These notes follow a small designed protein, a minibinder of 72 residues, as substitutions are tried on it one mutant after another. The target is a putative transcriptional regulator from Desulfomonile tiedjei, and the sequence used may be only one domain of it.

Target sequence: MNEPTRTQYETGEETEDLTELFNEIKKLEFSREAEIFKALGHPVRLKIVYGLLKVGGCNVKNMQECLGLHQATVSQHLIHLKSRGIITSTRQGLEMIYSVTDVWAKCIVDNIEKKLKESQS

Starting binder sequence: SLSEEDDRALEAALNSGDENGAFEILSEEIDDPELKEKLEEFLDAFDAGDEKGAKAARSSVIKLALERRRNQ

Predicted structure:
């Protein structure tokens, strides 16, 4: 059996009835996903998350040196990521170590990396 | 609440006029809805490149957080 469009099975209104689709869309909750995209929607924050995923965790000074940014700028981006649950911090000795904790953010950044590598080849 | 190390670092930042340092420390303990809303204002201004708005929002977060700590 082929997979026809849903309108092929609904006589009388099949070509114009968007009501079923709109009802399905209304039930979707995207609040968390939108927060993730808002947090990742900045080049510096994408670089931070990408770097943290590669090294497994990092302090602010290492991020500052890698990115060539002032400490305050890096710290404010980290506050953004942490406030949206993308990263977490743990004390390790005298330093605060930041690491990625959100599985969906990891997924997004991994797929961005995959696409970028394909474009460069 | 802040750890003892964070309390000491906060006092050092306030005494030296390090507003960014104080903001970093105080932002770690935001679970107050009013503070969270003010932090959101900072984040939006920061992303928009609105330096005046970001500075105003950061100062508001610091002042409100310190007022809350003093009243506890």
């Amino acid at each position: 059996m082929n997979e026809p469009t849903r309108t092929q099975y609904e006589t009388g209104e099949e070509t114009e009835d968007l009501t079923e689709l709109f009802n399905e869309i209304k039930k979707l909750e995207f609040s968390r996903e939108a927060e993730i995209f808002k947090a990742l929607g900045h080049p510096v924050r994408l670089k931070i998350v990408y770097g943290l995923l590669k090294v497994g965790g990092c302090n602010v000074k290492n991020m500052q040196e890698c990115l060539g940014l002032h400490q305050a700028t890096v710290s404010q981006h980290l506050i953004h990521l942490k406030s949206r649950g993308i990263i977490t911090s743990t004390r390790q000795g005298l330093e605060m170590i930041y690491s990625v904790t959100d599985v969906w953010a990891k997924c997004i950044v991994d797929n961005i990396e995959k696409k970028l590598k394909e474009s460069q080849s | 609440s802040l750890s003892e190390e964070d309390d000491r670092a906060l006092e050092a930042a306030l005494n030296s006029g390090d507003e960014n340092g104080a903001f970093e420390i105080l932002s770690e303990e935001i679970d107050d809805p009013e503070l969270k809303e003010k932090l959101e204002e900072f984040l939006d201004a920061f992303d928009a490149g609105d330096e005046k708005g970001a500075k105003a929002a950061r100062s508001s977060v610091i002042k409100l957080a310190l007022e809350r700590r003093r009243n506890q």

Every structure and every ranking here comes from computation; nothing has been tested at the bench.

The starting design lays its second and third helices against a helical face of the target, while its first helix reaches a neighboring strand. On helix 2, the binder's Phe23 covers the target's Ile79, Asn20 rests on Ala72, Glu24 hydrogen-bonds to Ser75, and Glu28 pairs with Lys82. On helix 3, the binder's Phe42 and Phe46 cover Gln76, with Phe46 also on His77, and Leu43 sits against His80. Acids surround this patch: the binder's Asp6 pairs with Arg91, Glu40 with Lys38 and Arg84, Asp44 with Lys38, and Asp47 with Arg45. For each mutant, look at the side chains involved and guess the outcome before reading on.

The first mutant carries E24N on helix 2 and L43M on helix 3. By the score it is level with the working design, which stays unchanged. Before the change, the binder's Glu24 hydrogen-bonds to the target's Ser75 and Leu43 lies against His80. The new side chains are not placed reliably enough to read their contacts. Both substitutions are fairly conservative in size, which may be why little changes.

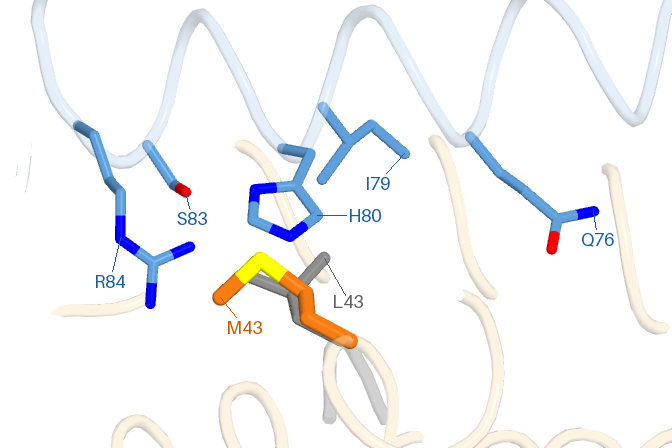
Close-up of L43M, old side chain gray and new one orange, with target residues Gln76, Ile79, His80, Ser83 and Arg84 in blue. Here and below, any dashes link polar atoms that lie close in one sampled model; the description keeps to bonds found in a majority of the models.

The next mutant combines S3D in the N-terminal loop, E28D on helix 2 and L39F on helix 3. It is superior by the score and becomes the working design. Asp28 keeps the salt bridge to the target's Lys82 but loses the closer packing that Glu28 had. Residue 39 goes from a slight touch on Ile79 and Ser83 to firm contact with both, plausibly because phenylalanine offers more nonpolar surface. Residue 3 has no steady target contact before or after, and the binder's Arg58 gains a hydrogen bond to Gln76. The three substitutions arrive together, so none can claim the gain.

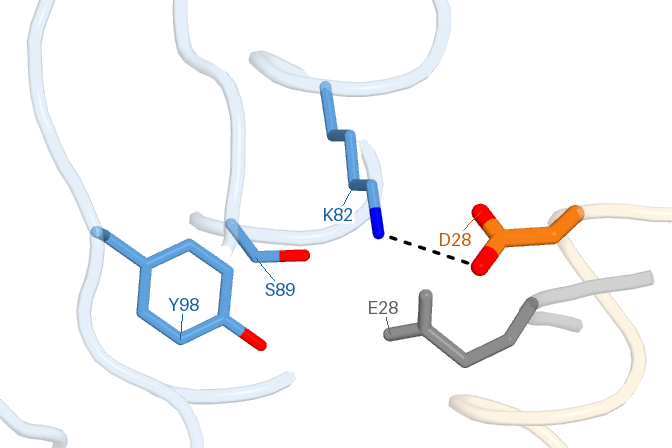
Close-up of E28D, old side chain gray and new one orange, with target residues Lys82, Ser89 and Tyr98 in blue.

Now a single substitution on helix 3, D47L. It is predicted to weaken binding greatly, and the working design stands. Asp47 forms a salt bridge with the target's Arg45. Leucine has no charge to offer that arginine, the likeliest reason for the drop, though the modelled position of Leu47 is too uncertain to show what it touches instead.

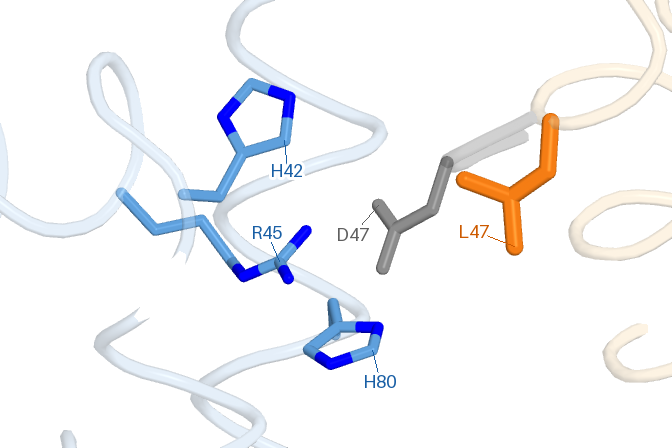
Close-up of D47L, old side chain gray and new one orange, with target residues His42, Arg45 and His80 in blue.

E5N on helix 1 is paired with D28I on helix 2. This mutant is inferior by the score and is not carried forward. In the working design, the binder's Glu5 lies along the target's Arg91 and Asp28 pairs with Lys82. Both substitutions remove a negative charge near a positive target residue, which may explain the loss. Neither new side chain has a dependable position, and the pair cannot be separated.

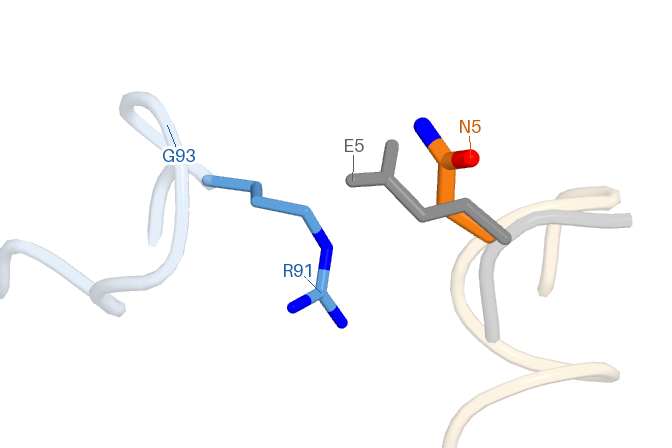
Close-up of E5N, old side chain gray and new one orange, with target residues Arg91 and Gly93 in blue.

Two neighbors on helix 3 change together in F46E and D47Y. Binding is predicted to weaken greatly, so the working design is kept. Phe46 covers the target's Gln76 and His77, while Asp47 holds Arg45. The mutant puts a charge where an aromatic ring was and a ring where a charge was, so a likely reading is that both contacts suffer. The model gives no trustworthy view of the replacements, and this mutant alone cannot say which matters more.

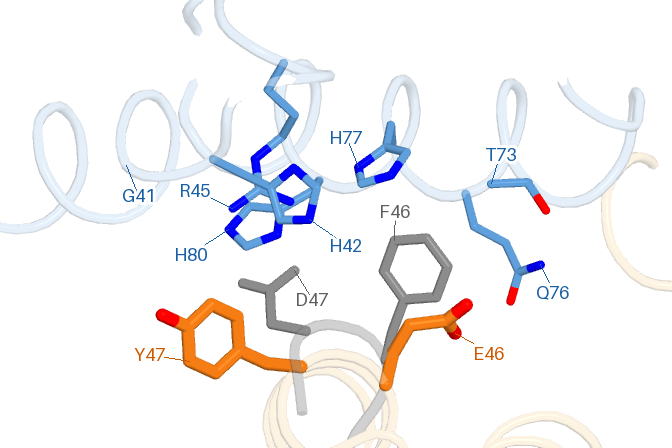
Close-up of F46E and D47Y laid onto the earlier design's pose, old side chains gray and new ones orange, with target residues Gly41, His42, Arg45, Thr73, Gln76, His77 and His80 in blue.

On helix 1, A9I is tried alone. The mutant is superior by the score, and isoleucine stays in the working design. Ala9 has no steady contact with the target; Ile9 just reaches Arg91. The larger side chain presumably adds a little nonpolar contact along that arginine, but so light a touch may not account for the whole gain.

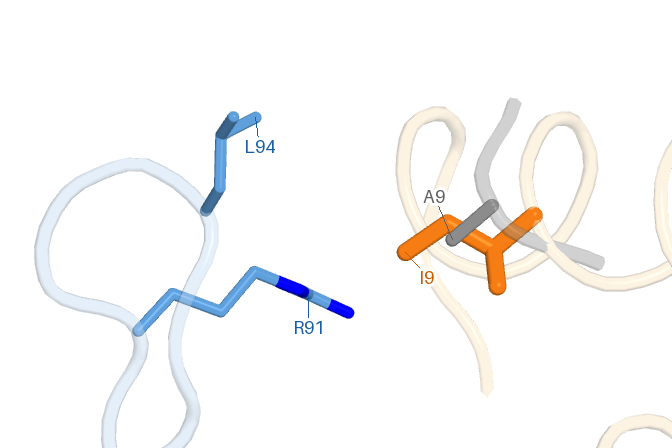
Close-up of A9I, old side chain gray and new one orange, with target residues Arg91 and Leu94 in blue.

S27D places an acid in the middle of helix 2. By the score this mutant is far inferior, and Ser27 is retained. The serine only grazes the target's Ile79. A charged group next to that nonpolar side chain is a plausible problem, although Lys82 is also close by and might have been expected to welcome an acid. The new residue's contacts are not resolved with confidence, so the explanation remains tentative.

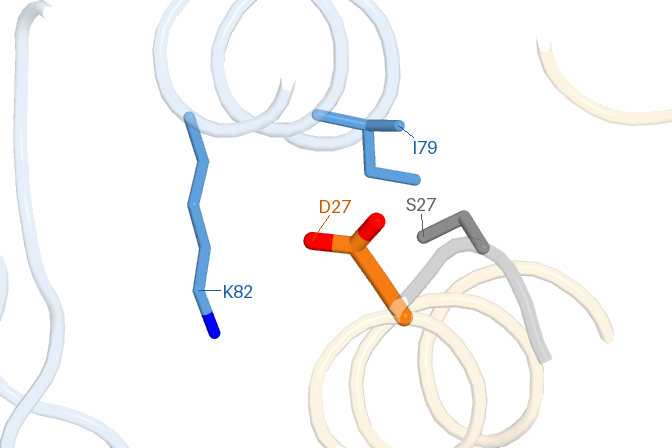
Close-up of S27D, old side chain gray and new one orange, with target residues Ile79 and Lys82 in blue.

F46T tests position 46 on its own. The substitution is predicted to weaken binding greatly, and the working design does not change. Phe46 covers the target's Gln76 and His77. Threonine is much smaller and has no ring, so it probably cannot cover the same surface; its own placement is unclear. Here the loss belongs to this position alone.

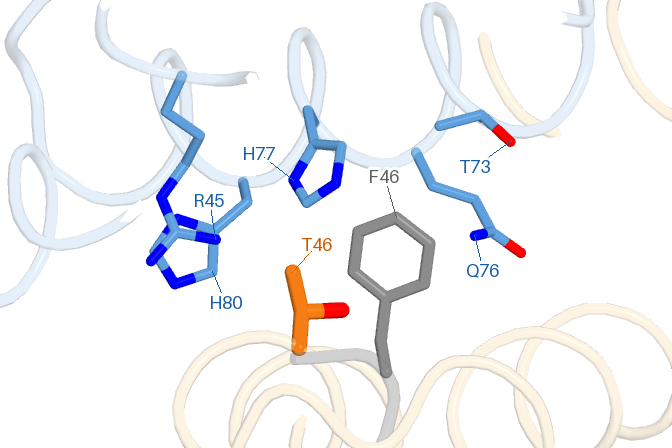
Close-up of F46T, old side chain gray and new one orange, with target residues Arg45, Thr73, Gln76, His77 and His80 in blue.

The same F46T returns, now with E40D on the same helix. This mutant too is far inferior by the score, and it is set aside. The binder's Glu40 forms a salt bridge with the target's Arg84, and Phe46 again covers Gln76 and His77. Since F46T is enough by itself for a large predicted loss, the effect of shortening the acid at position 40 stays hidden. Neither new side chain is modelled with confidence.

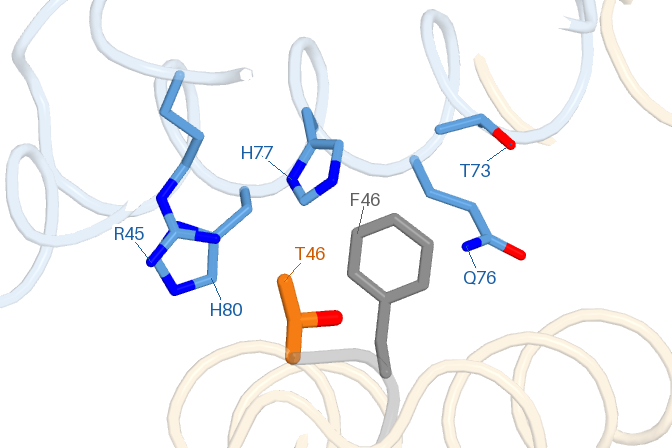
Close-up of F46T, old side chain gray and new one orange, with target residues Arg45, Thr73, Gln76, His77 and His80 in blue.

E5K on helix 1 comes with D47Q on helix 3. Predicted binding weakens greatly, and both acids remain in the working design. Glu5 lies against the target's Arg91, where lysine would set positive charge near positive charge. Asp47 pairs with Arg45, and glutamine is polar but uncharged. Lost charge pairing is a reasonable inference, though the new contacts cannot be read and the two effects are mixed.

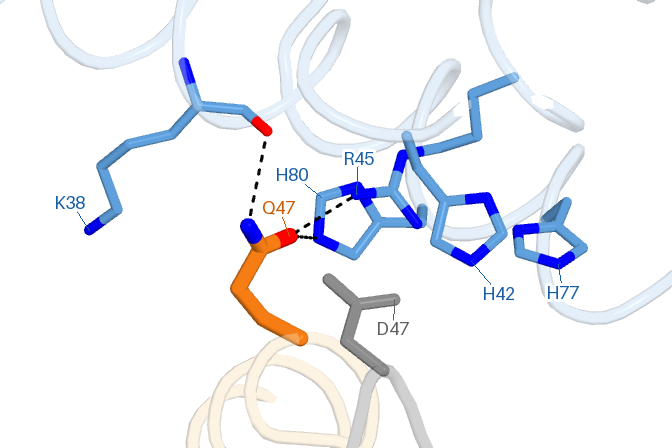
Close-up of D47Q, old side chain gray and new one orange, with target residues Lys38, His42, Arg45, His77 and His80 in blue.

Two helix 3 aromatics are replaced in F39Y and F42M. The mutant is far inferior by the score, leaving the working design as it was. Phe39 covers the target's Ile79 and Ser83, and Phe42 covers Gln76. Tyrosine adds a polar hydroxyl, while methionine gives up the ring; either could disturb the packing. The replacements have no reliable placement, and the pair does not reveal which one costs more.

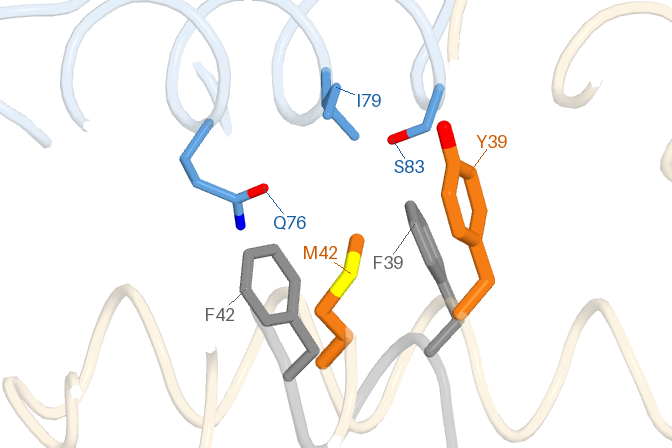
Close-up of F39Y and F42M, old side chains gray and new ones orange, with target residues Gln76, Ile79 and Ser83 in blue.

Helix 2 receives F23L and S27V together. They are predicted to strengthen binding, and both enter the working design. Leu23 keeps the contact with the target's Ile79 that Phe23 had. Val27 exchanges a faint touch on Ile79 for solid contact with Lys82 and Ser83, and the binder's Asn20 now meets Ser75, Gln76 and Ile79. Extra nonpolar surface at position 27 probably helps, but the gain belongs to the pair.

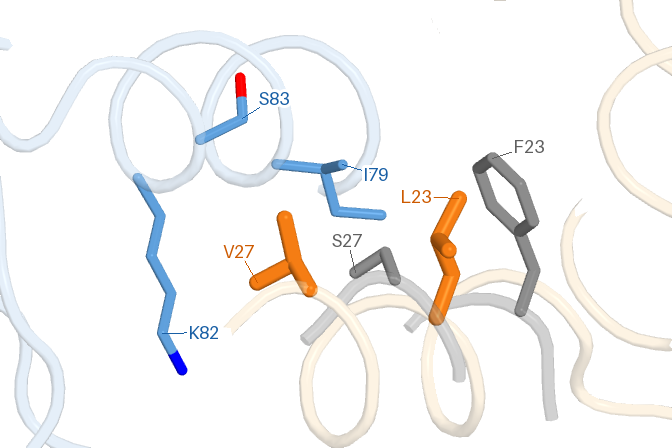
Close-up of F23L and S27V, old side chains gray and new ones orange, with target residues Ile79, Lys82 and Ser83 in blue.

V27Q, F39T and E40W form a triple mutant across helices 2 and 3. It is far inferior by the score and is not kept. Gln27 holds on to the target's Ser83 but loses Lys82; Thr39 leaves Ile79 and only brushes Ser83. Trp40 leans on Glu35 and Arg84, giving up the salt bridges to Lys38 and Arg84. Elsewhere, the binder's Asn20 loses Gln76, and Glu24 loses Ile79 and a backbone hydrogen bond to Lys82. Reduced packing and lost charge pairing both fit, without a way to divide the blame.

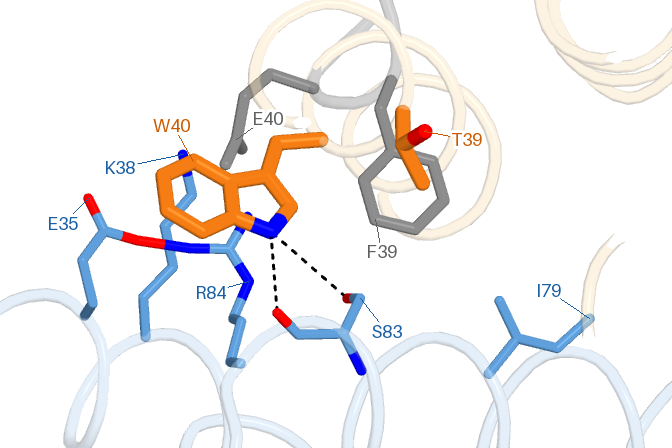
Close-up of F39T and E40W, old side chains gray and new ones orange, with target residues Glu35, Lys38, Ile79, Ser83 and Arg84 in blue.

G21A and E24L both fall on helix 2. The mutant is superior by the score and becomes the working design. Residue 21 has no steady target contact either way. Glu24 has a salt bridge to the target's Lys82, hydrogen bonds to Ser89 and Tyr98, and contact with Ile79, Lys82 and Tyr98. Leu24 gives up the side chain's polar links but rests on Leu78, Ile79 and Tyr98, while its backbone still hydrogen-bonds to Lys82. The binder's Phe42 also gains Ile79. A nonpolar side chain plausibly suits this largely nonpolar spot, though the two substitutions are not separated.

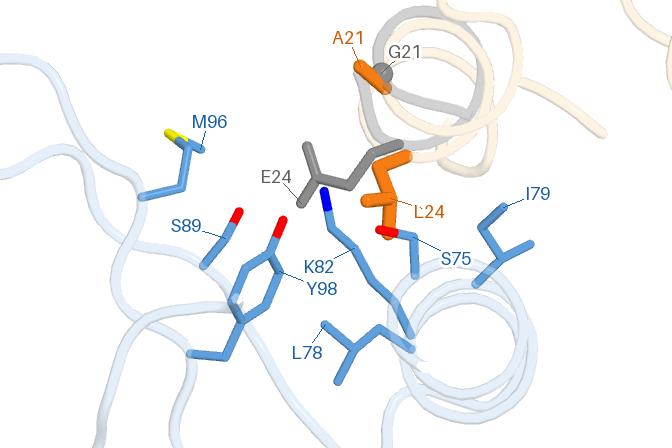
Close-up of G21A and E24L, old side chains gray and new ones orange, with target residues Ser75, Leu78, Ile79, Lys82, Ser89, Met96 and Tyr98 in blue.

F42Y changes one ring for another on helix 3. Predicted binding is essentially unchanged, and Phe42 stays. The phenylalanine covers the target's Gln76 and Ile79; the tyrosine instead hydrogen-bonds to Gln76. The new polar contact may roughly offset the lost packing.

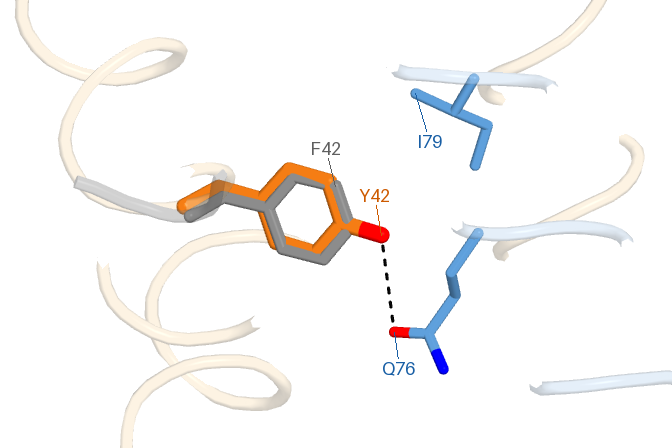
Close-up of F42Y, old side chain gray and new one orange, with target residues Gln76 and Ile79 in blue.

D7E on helix 1 is combined with A65M on helix 4. Together they are predicted to strengthen binding, and the working design takes both. Neither position has a steady contact with the target before or after, so the contacts do not explain the gain.

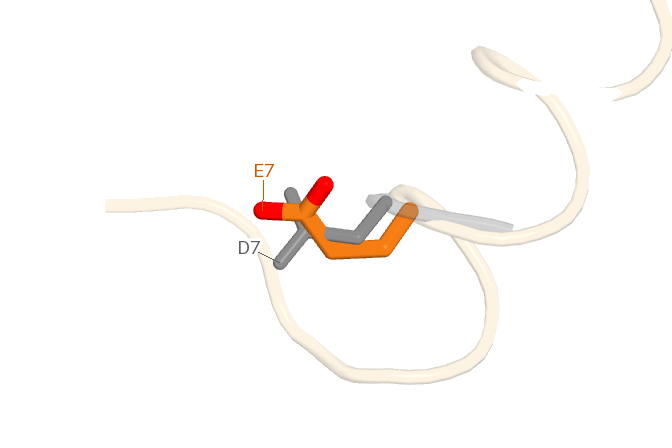
Close-up of D7E, old side chain gray and new one orange, with no target residue close enough to be drawn.

This last mutant is the overall best, and by the score it is far superior to the starting design. It carries S3D, D7E, A9I, G21A, F23L, E24L, S27V, E28D, L39F and A65M.

Final binder sequence: SLDEEDERILEAALNSGDENAALLILVDEIDDPELKEKFEEFLDAFDAGDEKGAKAARSSVIKLMLERRRNQ

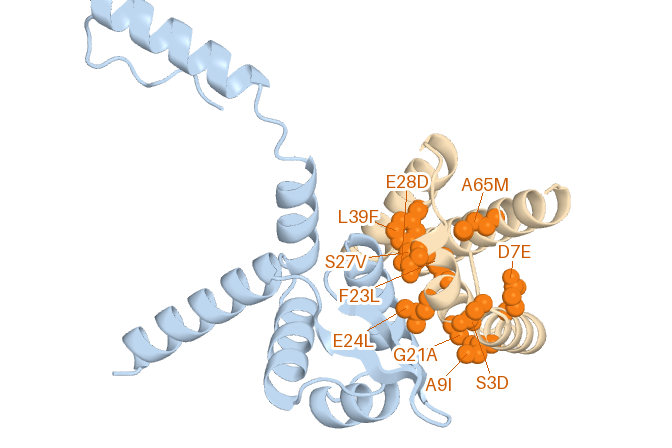
The whole final complex, target pale blue and binder pale orange, with the side chains that differ from the start shown as orange spheres.

What does this target want from a binder? The predictions favor a nonpolar center within a ring of acids. At the center, the target's Ile79 and its neighbors meet the binder's Leu23, Leu24, Val27, Phe39 and Phe42. Phe46 beside them is the clearest requirement: threonine alone costs a great deal, so a large aromatic belongs over Gln76 and His77. Position 42 accepts tyrosine as well as phenylalanine. Position 27 favors valine and, as the single substitution shows, not aspartate. Leucine at 24 and phenylalanine at 39 look favorable, but their gains came in company.

Around that center, the target's Lys38, Arg45, Lys82, Arg84 and Arg91 call for negative charge. Asp47, opposite Arg45, is the best supported: leucine alone is strongly unfavorable, and tyrosine and glutamine appear only in mutants that also rank far lower. Keeping acids at 5, 28 and 40 is sensible but less certain, since those positions were changed only alongside others. On helix 1, isoleucine at 9 adds a modest nonpolar touch near Arg91. The predictions therefore advise against putting charge into the nonpolar center, shrinking Phe46, or neutralizing Asp47. They also leave a caution: some gains, like that of D7E with A65M, come without any visible contact to explain them.